Fitting a nanobody to the helical face of DnaJ

The surface covered by this nanobody was a stretch of helices on the bacterial molecular chaperone DnaJ, where small and greasy side chains lay among charged ones. Every structure and outcome here was computed, with predicted interfaces standing in for laboratory assays.

The target sequence was: MGKYEEITKARKVLGLKEVATLQDIKNRYRELLKEWHPDLSNDNKEIRREKTVEIISAYRALMDYCEQYRFSFSKEEVEKYISPEEMWAKRFGRDPIWGNYSDDEQDEGI

The starting nanobody was: QVQLVESGGGLVQPGRSLRLSCAASGYLFGYLDMAWYRQAPGKQRELVASITYRGSTNYADSVKGRFTISRDNGKNTVYLQMNSLKPEDTAVYYCNVIELDYWGQGTQVTVSS

A model of the two together, with the target as the first chain:
């Protein structure tokens, strides 16, 4: 199985979109383990064990991918992730205009 | 589903070698911790060797220096190279995913003159 196929299989097992933060990966992992815990349902213990192994292996594949990822610390790359607050401070000095934030739309990936 | 198939057992004379294989399917094998266990007649199943998904190994004292566990993630296979076999090594050998209590039929190893 090629690397792309491994990562794609792992991503789909965790139900992640093609881009995700480390926190997203960890949250999905915890949610799925809680859902498939062998004691959560009285039937299908074999299926639950197999699903648990699938979830663990998927999580490890994604975390290993992230661990091996080479992050760029160049000015160009880092400045792609300036927060709205930093952008307002850079543009308007030290008095940024505070907007209303929604939960997911202001996710700061890094 | 996980499917584990052990092979490579047989009848051999003391001092000879065998190589056991465990073929796995159905999961991201390269990210599973794997182990070999054995069970002799009338005894409890015991850990023989383990290998983590990153390649760290551990061995029972009774087999250190004689047995080697290895893995080939390209072939989804774990191996147990068994050298200098002794009658005490006679057992059914089982491959296992450490996080699971899942056992196949195993492969018989018999060391007898």
């Amino acid at each position: 199985m090629g690397k792309y196929e491994e990562i794609t299989k792992a991503r789909k097992v965790l139900g992640l979109k093609e881009v995700a933060t480390l926190q997203d990966i960890k949250n999905r992992y915890r949610e799925l383990l809680k859902e498939w815990h062998p004691d959560l349902s009285n039937d299908n213990k074999e299926i639950r064990r197999e699903k648990t192994v699938e979830i663990i292996s998927a999580y490890r594949a994604l975390m290993d991918y992230c661990e091996q990822y080479r992050f760029s610390f160049s000015k160009e790359e880092v400045e792609k992730y300036i927060s709205p607050e930093e952008m307002w401070a850079k543009r308007f000095g030290r008095d940024p205009i505070w907007g209303n934030y929604s939960d997911d739309e202001q996710d700061e990936g890094i | 589903q996980v499917q584990l198939v052990e092979s490579g057992g047989g009848l051999v004379q003391p001092g000879r070698s065998l190589r056991l294989s465990c073929a796995a399917s159905g999961y991201l094998f390269g990210y599973l911790d794997m182990a070999w266990y054995r069970q002799a007649p009338g005894k409890q199943r015991e850990l023989v060797a383990s290998i983590t998904y990153r390649g760290s190994t551990n061995y029972a004292d009774s087999v250190k220096g004689r047995f080697t566990i290895s893995r080939d993630n390209g072939k989804n296979t774990v191996y147990l190279q068994m050298n200098s076999l002794k009658p005490e090594d006679t057992a059914v050998y089982y491959c296992n995913v450490i996080e699971l209590d899942y056992w196949g039929q195993g492969t018989q190893v018999t060391v007898s003159s």

Numbering ran sequentially along each chain, without an antibody scheme. All mutations were in the binder, and each mutant was compared with the baseline, the best design up to that point.

The combination p.Tyr31Arg, p.Glu99Leu and p.Leu100Ile looked like a downgrade in silico. In CDR1, the binder's Tyr31 had hydrogen-bonded to the target's Glu6 and lain across Ser57, Arg60, Ala61 and Asp64. In CDR3, Glu99 had formed a salt bridge with the target's Arg60, and Leu100 had rested on Val53. The mutant could not be placed reliably. Trading an acidic partner of Arg60 for a nearby positive charge may have hurt, but no single mutation could be blamed.

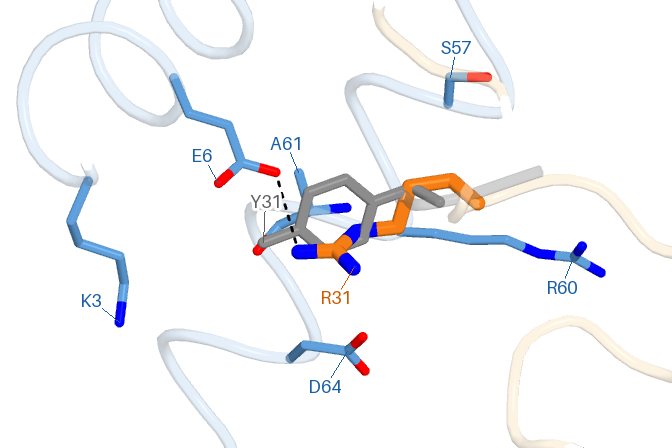
The p.Tyr31Arg site near the target's Glu6, Ser57, Arg60 and Asp64, with the old side chain gray, the new one orange and target residues blue. Throughout, dashed lines are the polar contacts of just the one model drawn; the description keeps to bonds found in a majority of the models.

Grafting p.Tyr31Phe onto the baseline loosened its predicted grip. Phenylalanine kept the ring but lacked the hydroxyl that had reached the target's Glu6, and again no dependable complex emerged. This suggested that the polar tip mattered as well as the flat surface.

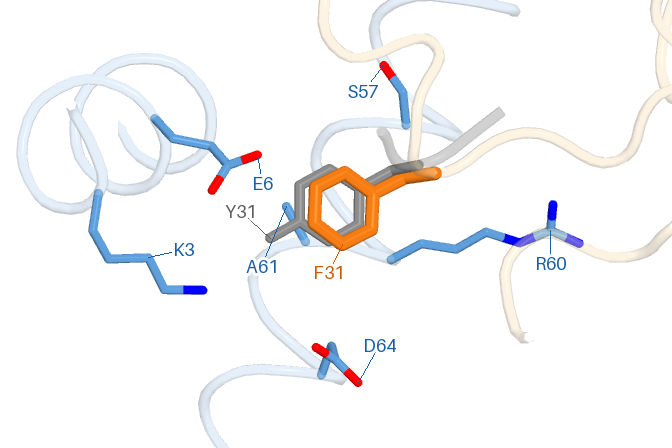
The p.Tyr31Phe site with the target's Glu6, Ser57, Arg60 and Ala61.

With p.Leu28Trp, p.Leu32Val and p.Tyr53Asp together, the prediction was a worse binder. In CDR1, Leu28 had touched the target's Glu6 and Ser57, and Leu32 had met Val53 and Ser57. In CDR2, the binder's Tyr53 had leaned against Arg60. The mutant's position was too uncertain to reveal new contacts, so crowding at 28, lost reach at 32 and the missing ring at 53 all remained possible causes.

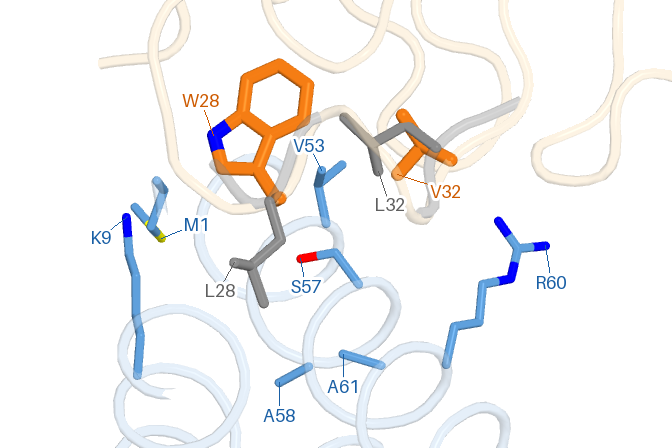
The p.Leu28Trp and p.Leu32Val sites, laid onto the earlier design's pose, near the target's Lys9, Val53, Ser57 and Ala58.

The p.Asp101Arg change in CDR3 seemed to help in the model, and it became the baseline. Aspartate had only grazed the target's Arg49, whereas arginine lay against it despite their like charges. The binder's Val97 also gained contact with the target's Val53, and Tyr102 with Glu46. These gains apparently outweighed the loss of salt bridges from the binder's Arg54 to Asp64 and from Glu99 to Arg60. Arginines can stack their flat ends, and the target's nearby Glu46 and Glu50 may have made a positive charge welcome.

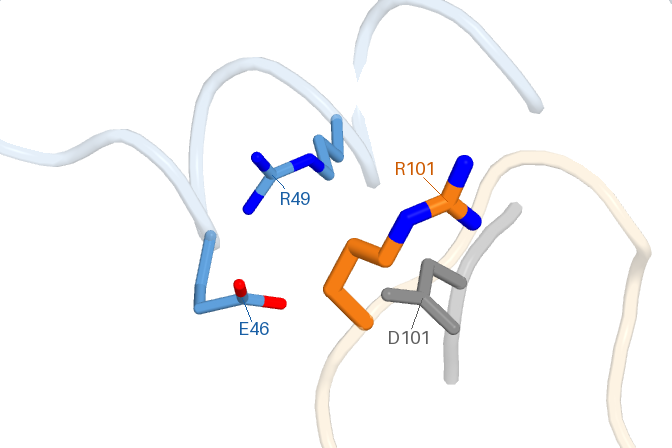
The p.Asp101Arg site with the target's Glu46 and Arg49.

What p.Tyr31Met did to predicted binding was reduce it. Methionine kept the backbone hydrogen bond to the target's Arg60 and the contacts with Ser57, Arg60 and Ala61, but no longer reached Asp64. The binder shifted, so that its Tyr53 picked up Asp64 while Leu28 came away from Glu6, Ser57 and Ala58. A flexible chain perhaps held CDR1 in place less well than a broad ring.

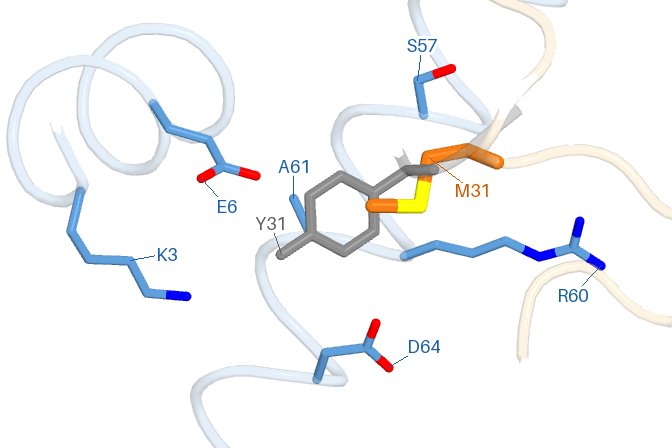
The p.Tyr31Met site with the target's Ser57, Arg60, Ala61 and Asp64.

Against the baseline, p.Tyr27Trp, p.Tyr31Trp and p.Glu99Asn were predicted to make a better binder, and all three were carried forward. Tyr27 had by then been only brushing the target's Lys9, while Trp27 lay along Glu50, Val53 and Glu54. Trp31 kept the tyrosine's contacts and restored the hydrogen bond to Glu6, which this baseline had lacked. Position 99 hardly engaged the target before or after. The broad indole rings offered a plausible explanation, especially with a hydrogen-bond donor at 31, but no mutation was isolated.

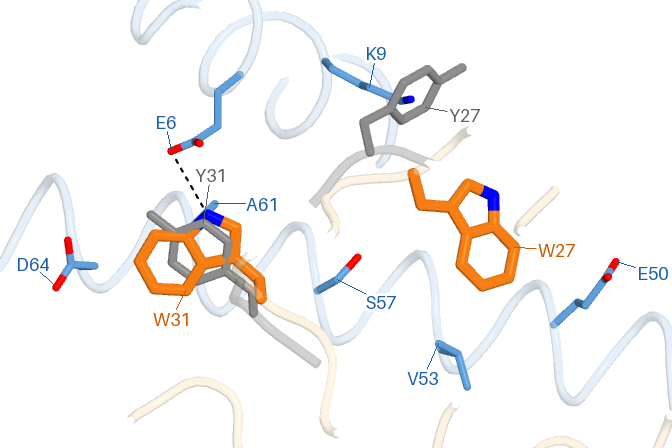
The p.Tyr31Trp and p.Tyr27Trp sites with the target's Glu6, Glu50, Val53, Ser57 and Asp64.

Checked in silico, p.Leu100Ala, p.Arg101Asp and p.Tyr102Val looked like a large downgrade. Leu100 had covered the target's Arg49, Glu50 and Val53, whereas alanine made only glancing contacts. Val102 gave up the tyrosine's contact with Glu46. Asp101 did form a salt bridge and a backbone hydrogen bond with Arg49, but the binder moved and Leu28 lost Glu6, Ala10 and Ala58. Shrinking three neighboring side chains may have removed the support that positioned CDR3.

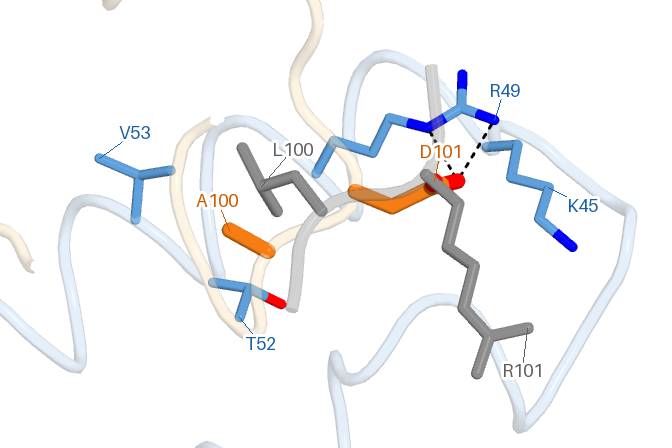
The p.Leu100Ala and p.Arg101Asp sites, with the old binder laid onto the new pose, near the target's Arg49, Thr52 and Val53.

Adding p.Leu100Lys greatly weakened the predicted grip. Leucine had sat against the target's Val53 and the flanks of Arg49 and Glu50, and with lysine the model found no trustworthy arrangement. The spot probably needed a compact hydrocarbon, with a charge being costly to bury even beside a glutamate.

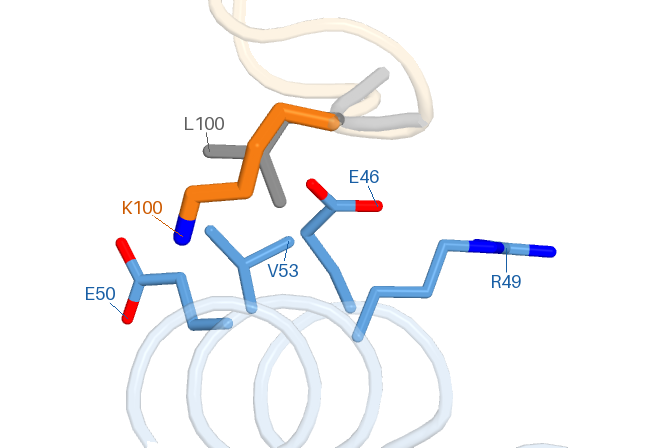
The p.Leu100Lys site, laid onto the earlier design's pose, with the target's Glu46, Arg49, Glu50 and Val53.

On its own, p.Arg101Asp was probably a much worse binder by computation. It replaced the like-charge pairing with a salt bridge to the target's Arg49, which sounded attractive. Yet the binder shifted, with Trp27 moving to Met1, Glu6 and Ser57 while Leu28 lost Glu6, Ala10 and Ala58. The local ion pair apparently could not pay for that rearrangement. This mutation alone was thus enough to cause a large drop like that of the earlier triple mutant.

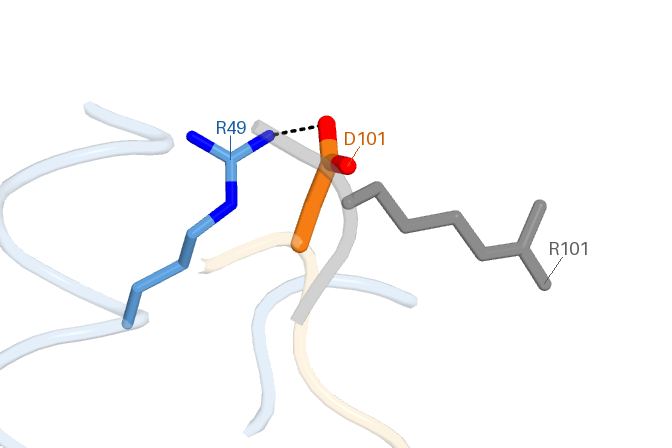
The p.Arg101Asp site, with the old binder laid onto the new pose, beside the target's Arg49.

The p.Ile98Leu change seemed to hurt modelled binding badly. In CDR3, Ile98 had only skimmed the target's Val53, and leucine made no consistent contact. The binder nevertheless moved, taking Leu28 away from Glu6 and Ala10, and Leu100 away from Glu50. Contacts at 98 did not explain so large an effect, which may have arisen through the shape of the loop.

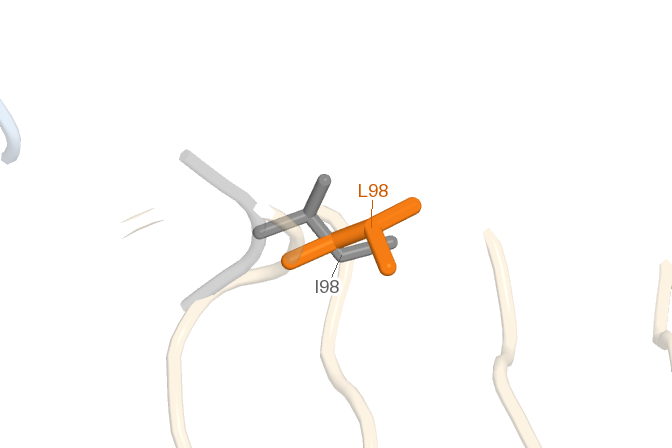
The p.Ile98Leu site, with the old binder laid onto the new pose and no target residue close enough to be drawn.

The effect of p.Tyr102Thr on predicted binding was to improve it, and it joined the baseline. Tyrosine had simply rested against the target's Glu46. Threonine kept that contact and added hydrogen bonds to Glu46 through both its side chain and its backbone. A short side chain probably let this end of CDR3 approach the glutamate closely, with the hydroxyl well placed to meet it.

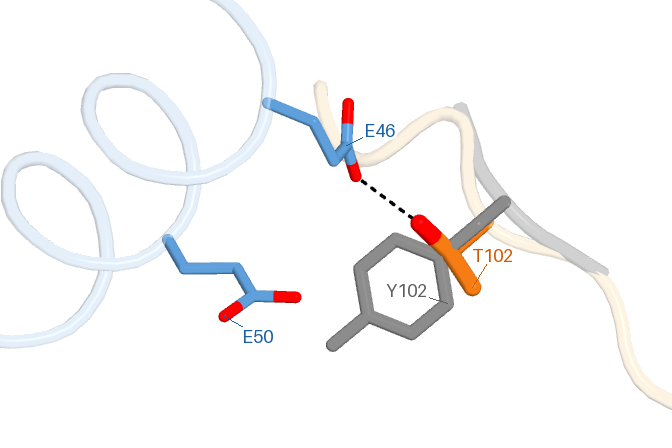
The p.Tyr102Thr site with the target's Glu46 and Glu50.

Relative to that baseline, p.Leu28His was predicted to leave a far poorer binder. Leu28 had nestled among the target's Glu6, Lys9, Ala10, Ser57 and Ala58, bridging two helices. Histidine instead touched Val53 and Ser57 as the binder shifted, while Trp27 lost Glu54 and Trp31 lost its close fit against Glu6. A new salt bridge from the binder's Arg54 to Glu67 did not compensate. The alanine-lined hollow seemed poorly suited to a polar ring.

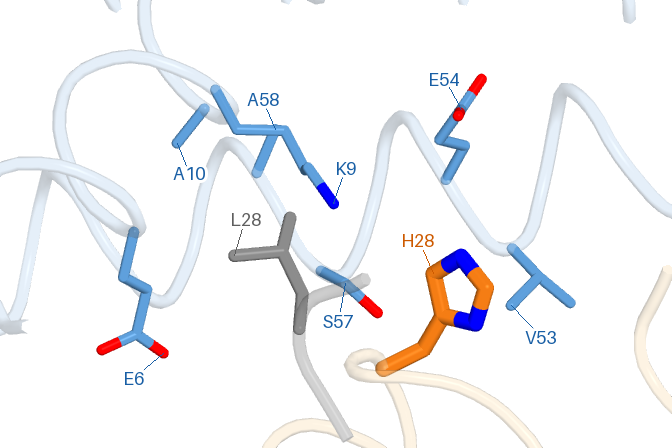
The p.Leu28His site with the target's Glu6, Lys9, Ala10, Val53, Ser57 and Ala58.

In silico, p.Thr102Ser looked like a wash, and threonine stayed. Serine reproduced the contact and hydrogen bonds with the target's Glu46. That suggested the small size and hydroxyl were what counted, with threonine's methyl group adding little.

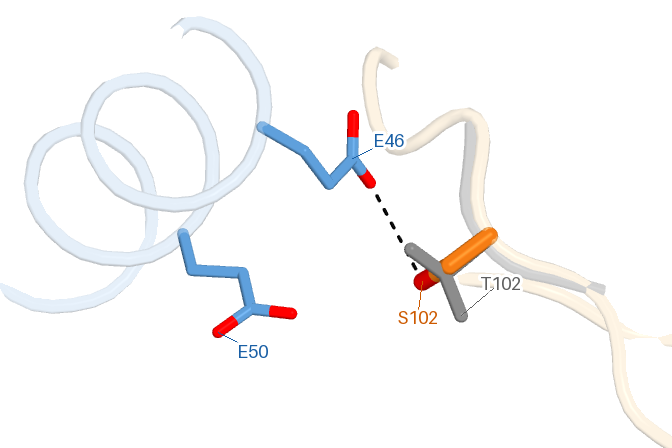
The p.Thr102Ser site with the target's Glu46 and Glu50.

Grafting p.Leu100Lys onto the baseline that now carried Thr102 sharply loosened its modelled hold. Once more, replacing the leucine that covered the target's Arg49, Glu50 and Val53 left no reliable placement. The hydrogen bonds available at 102 apparently could not make up for losing this greasy contact.

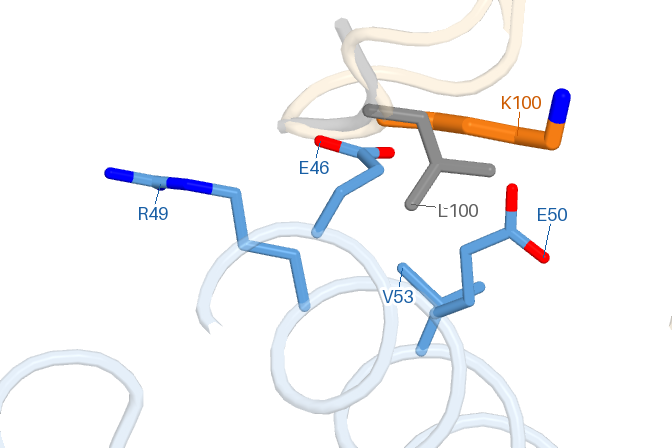
The p.Leu100Lys site with the target's Glu46, Arg49, Glu50 and Val53.

For p.Leu28Ile, p.Asp33Ser and p.Arg101Lys together, the model pointed to a worse binder. Ile28 touched the same target residues as leucine, and Lys101 kept contact with Arg49 and the backbone hydrogen bond that Arg101 now made to Glu46. In CDR1, Ser33 gave up the aspartate's salt bridge with Arg60, the most obvious loss. However, Trp27 and Trp31 also lost some contact with Glu54 and Glu6, respectively, and the cost could not be assigned to one mutation.

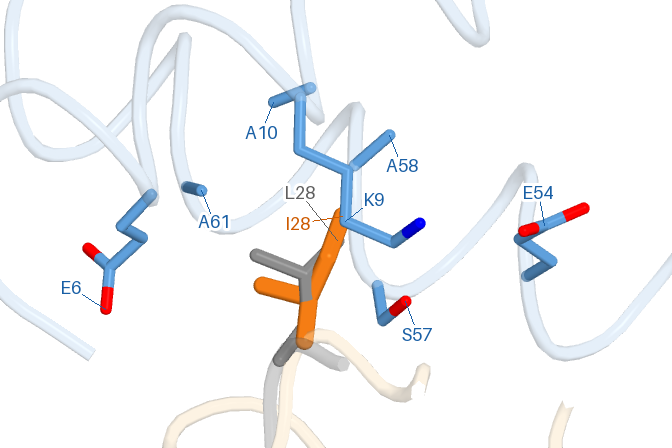
The p.Leu28Ile site with the target's Glu6, Lys9, Ala10, Ser57 and Ala58.

The p.Arg101Asp change, this time beside Thr102, seemed to hurt predicted binding severely. Arginine had lain against the target's Arg49 and bonded through its backbone to Glu46, whereas aspartate scarcely reached either. Thr102 lost its own backbone bond to Glu46, and Leu28 lost Lys9. As before, a short acidic side chain appeared ill suited to this glutamate-rich neighborhood, and here it did not even gain a salt bridge with Arg49.

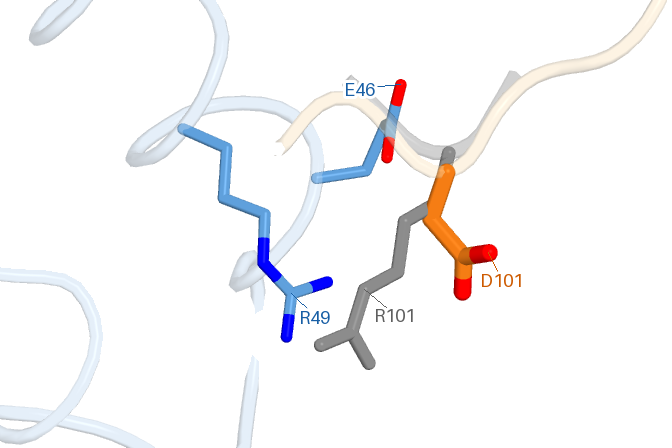
The p.Arg101Asp site with the target's Glu46 and Arg49.

What p.Ile98Met did to computed binding was essentially nothing, and isoleucine was retained. Both side chains only brushed the target's Val53, and a new backbone hydrogen bond from the binder's Gly26 to Lys9 brought no clear gain. The contacts did not reveal why methionine was tolerated where leucine had not been.

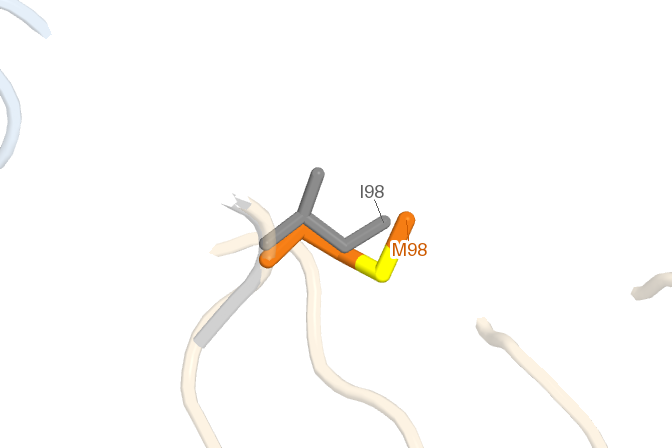
The p.Ile98Met site, with no target residue close enough to be drawn.

Against the baseline, p.Leu28Asn, p.Tyr53Trp and p.Thr102Ser were predicted to give a much poorer binder. Asn28 hydrogen-bonded to the target's Glu6 but no longer filled the hollow. Trp53 leaned on Arg60 as tyrosine had, while Ser102 lost the bonds to Glu46 and touched Arg49 instead. Since serine alone had been neutral and histidine at 28 very costly, losing Leu28 was the likeliest cause, though it was not isolated here.

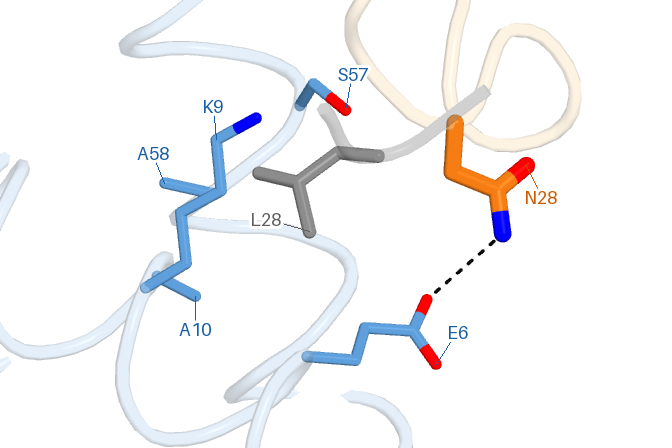
The p.Leu28Asn site with the target's Glu6, Lys9, Ala10, Ser57 and Ala58.

The best design overall therefore carried p.Tyr27Trp, p.Tyr31Trp, p.Glu99Asn, p.Asp101Arg and p.Tyr102Thr. It had a confidently modelled interface and was predicted to bind far better than the starting nanobody.

Its sequence was: QVQLVESGGGLVQPGRSLRLSCAASGWLFGWLDMAWYRQAPGKQRELVASITYRGSTNYADSVKGRFTISRDNGKNTVYLQMNSLKPEDTAVYYCNVINLRTWGQGTQVTVSS

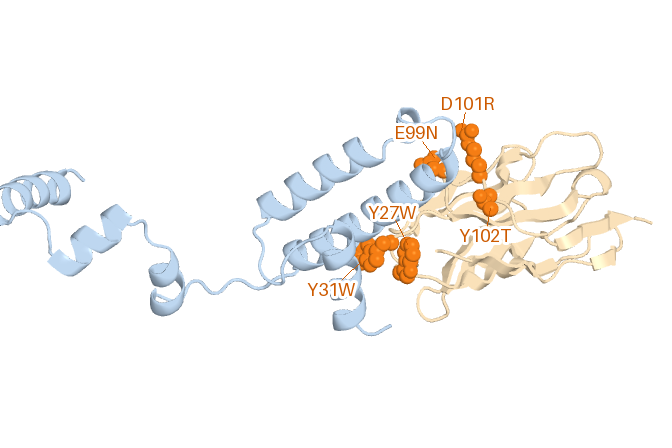
The whole final complex, with the target pale blue, the binder pale orange and the side chains that differ from the start as orange spheres.

Taken together, the predictions favored a binder held by CDR1 at one end of this surface and CDR3 at the other. In CDR1, they favored leucine at 28, in the hollow by the target's Ala10 and Ala58, and a large aromatic at 31 able to hydrogen-bond to Glu6. Trp27 against Glu54, and the binder's Asp33 and Tyr53 against Arg60, completed that side, though none was tested alone. In CDR3, they favored leucine at 100 over the target's Val53, arginine at 101 alongside Arg49, and a small hydroxyl-bearing residue at 102 for Glu46. They argued against polar residues at 28, phenylalanine or methionine at 31, leucine at 98, lysine at 100, and aspartate at 101, even where it could form a salt bridge.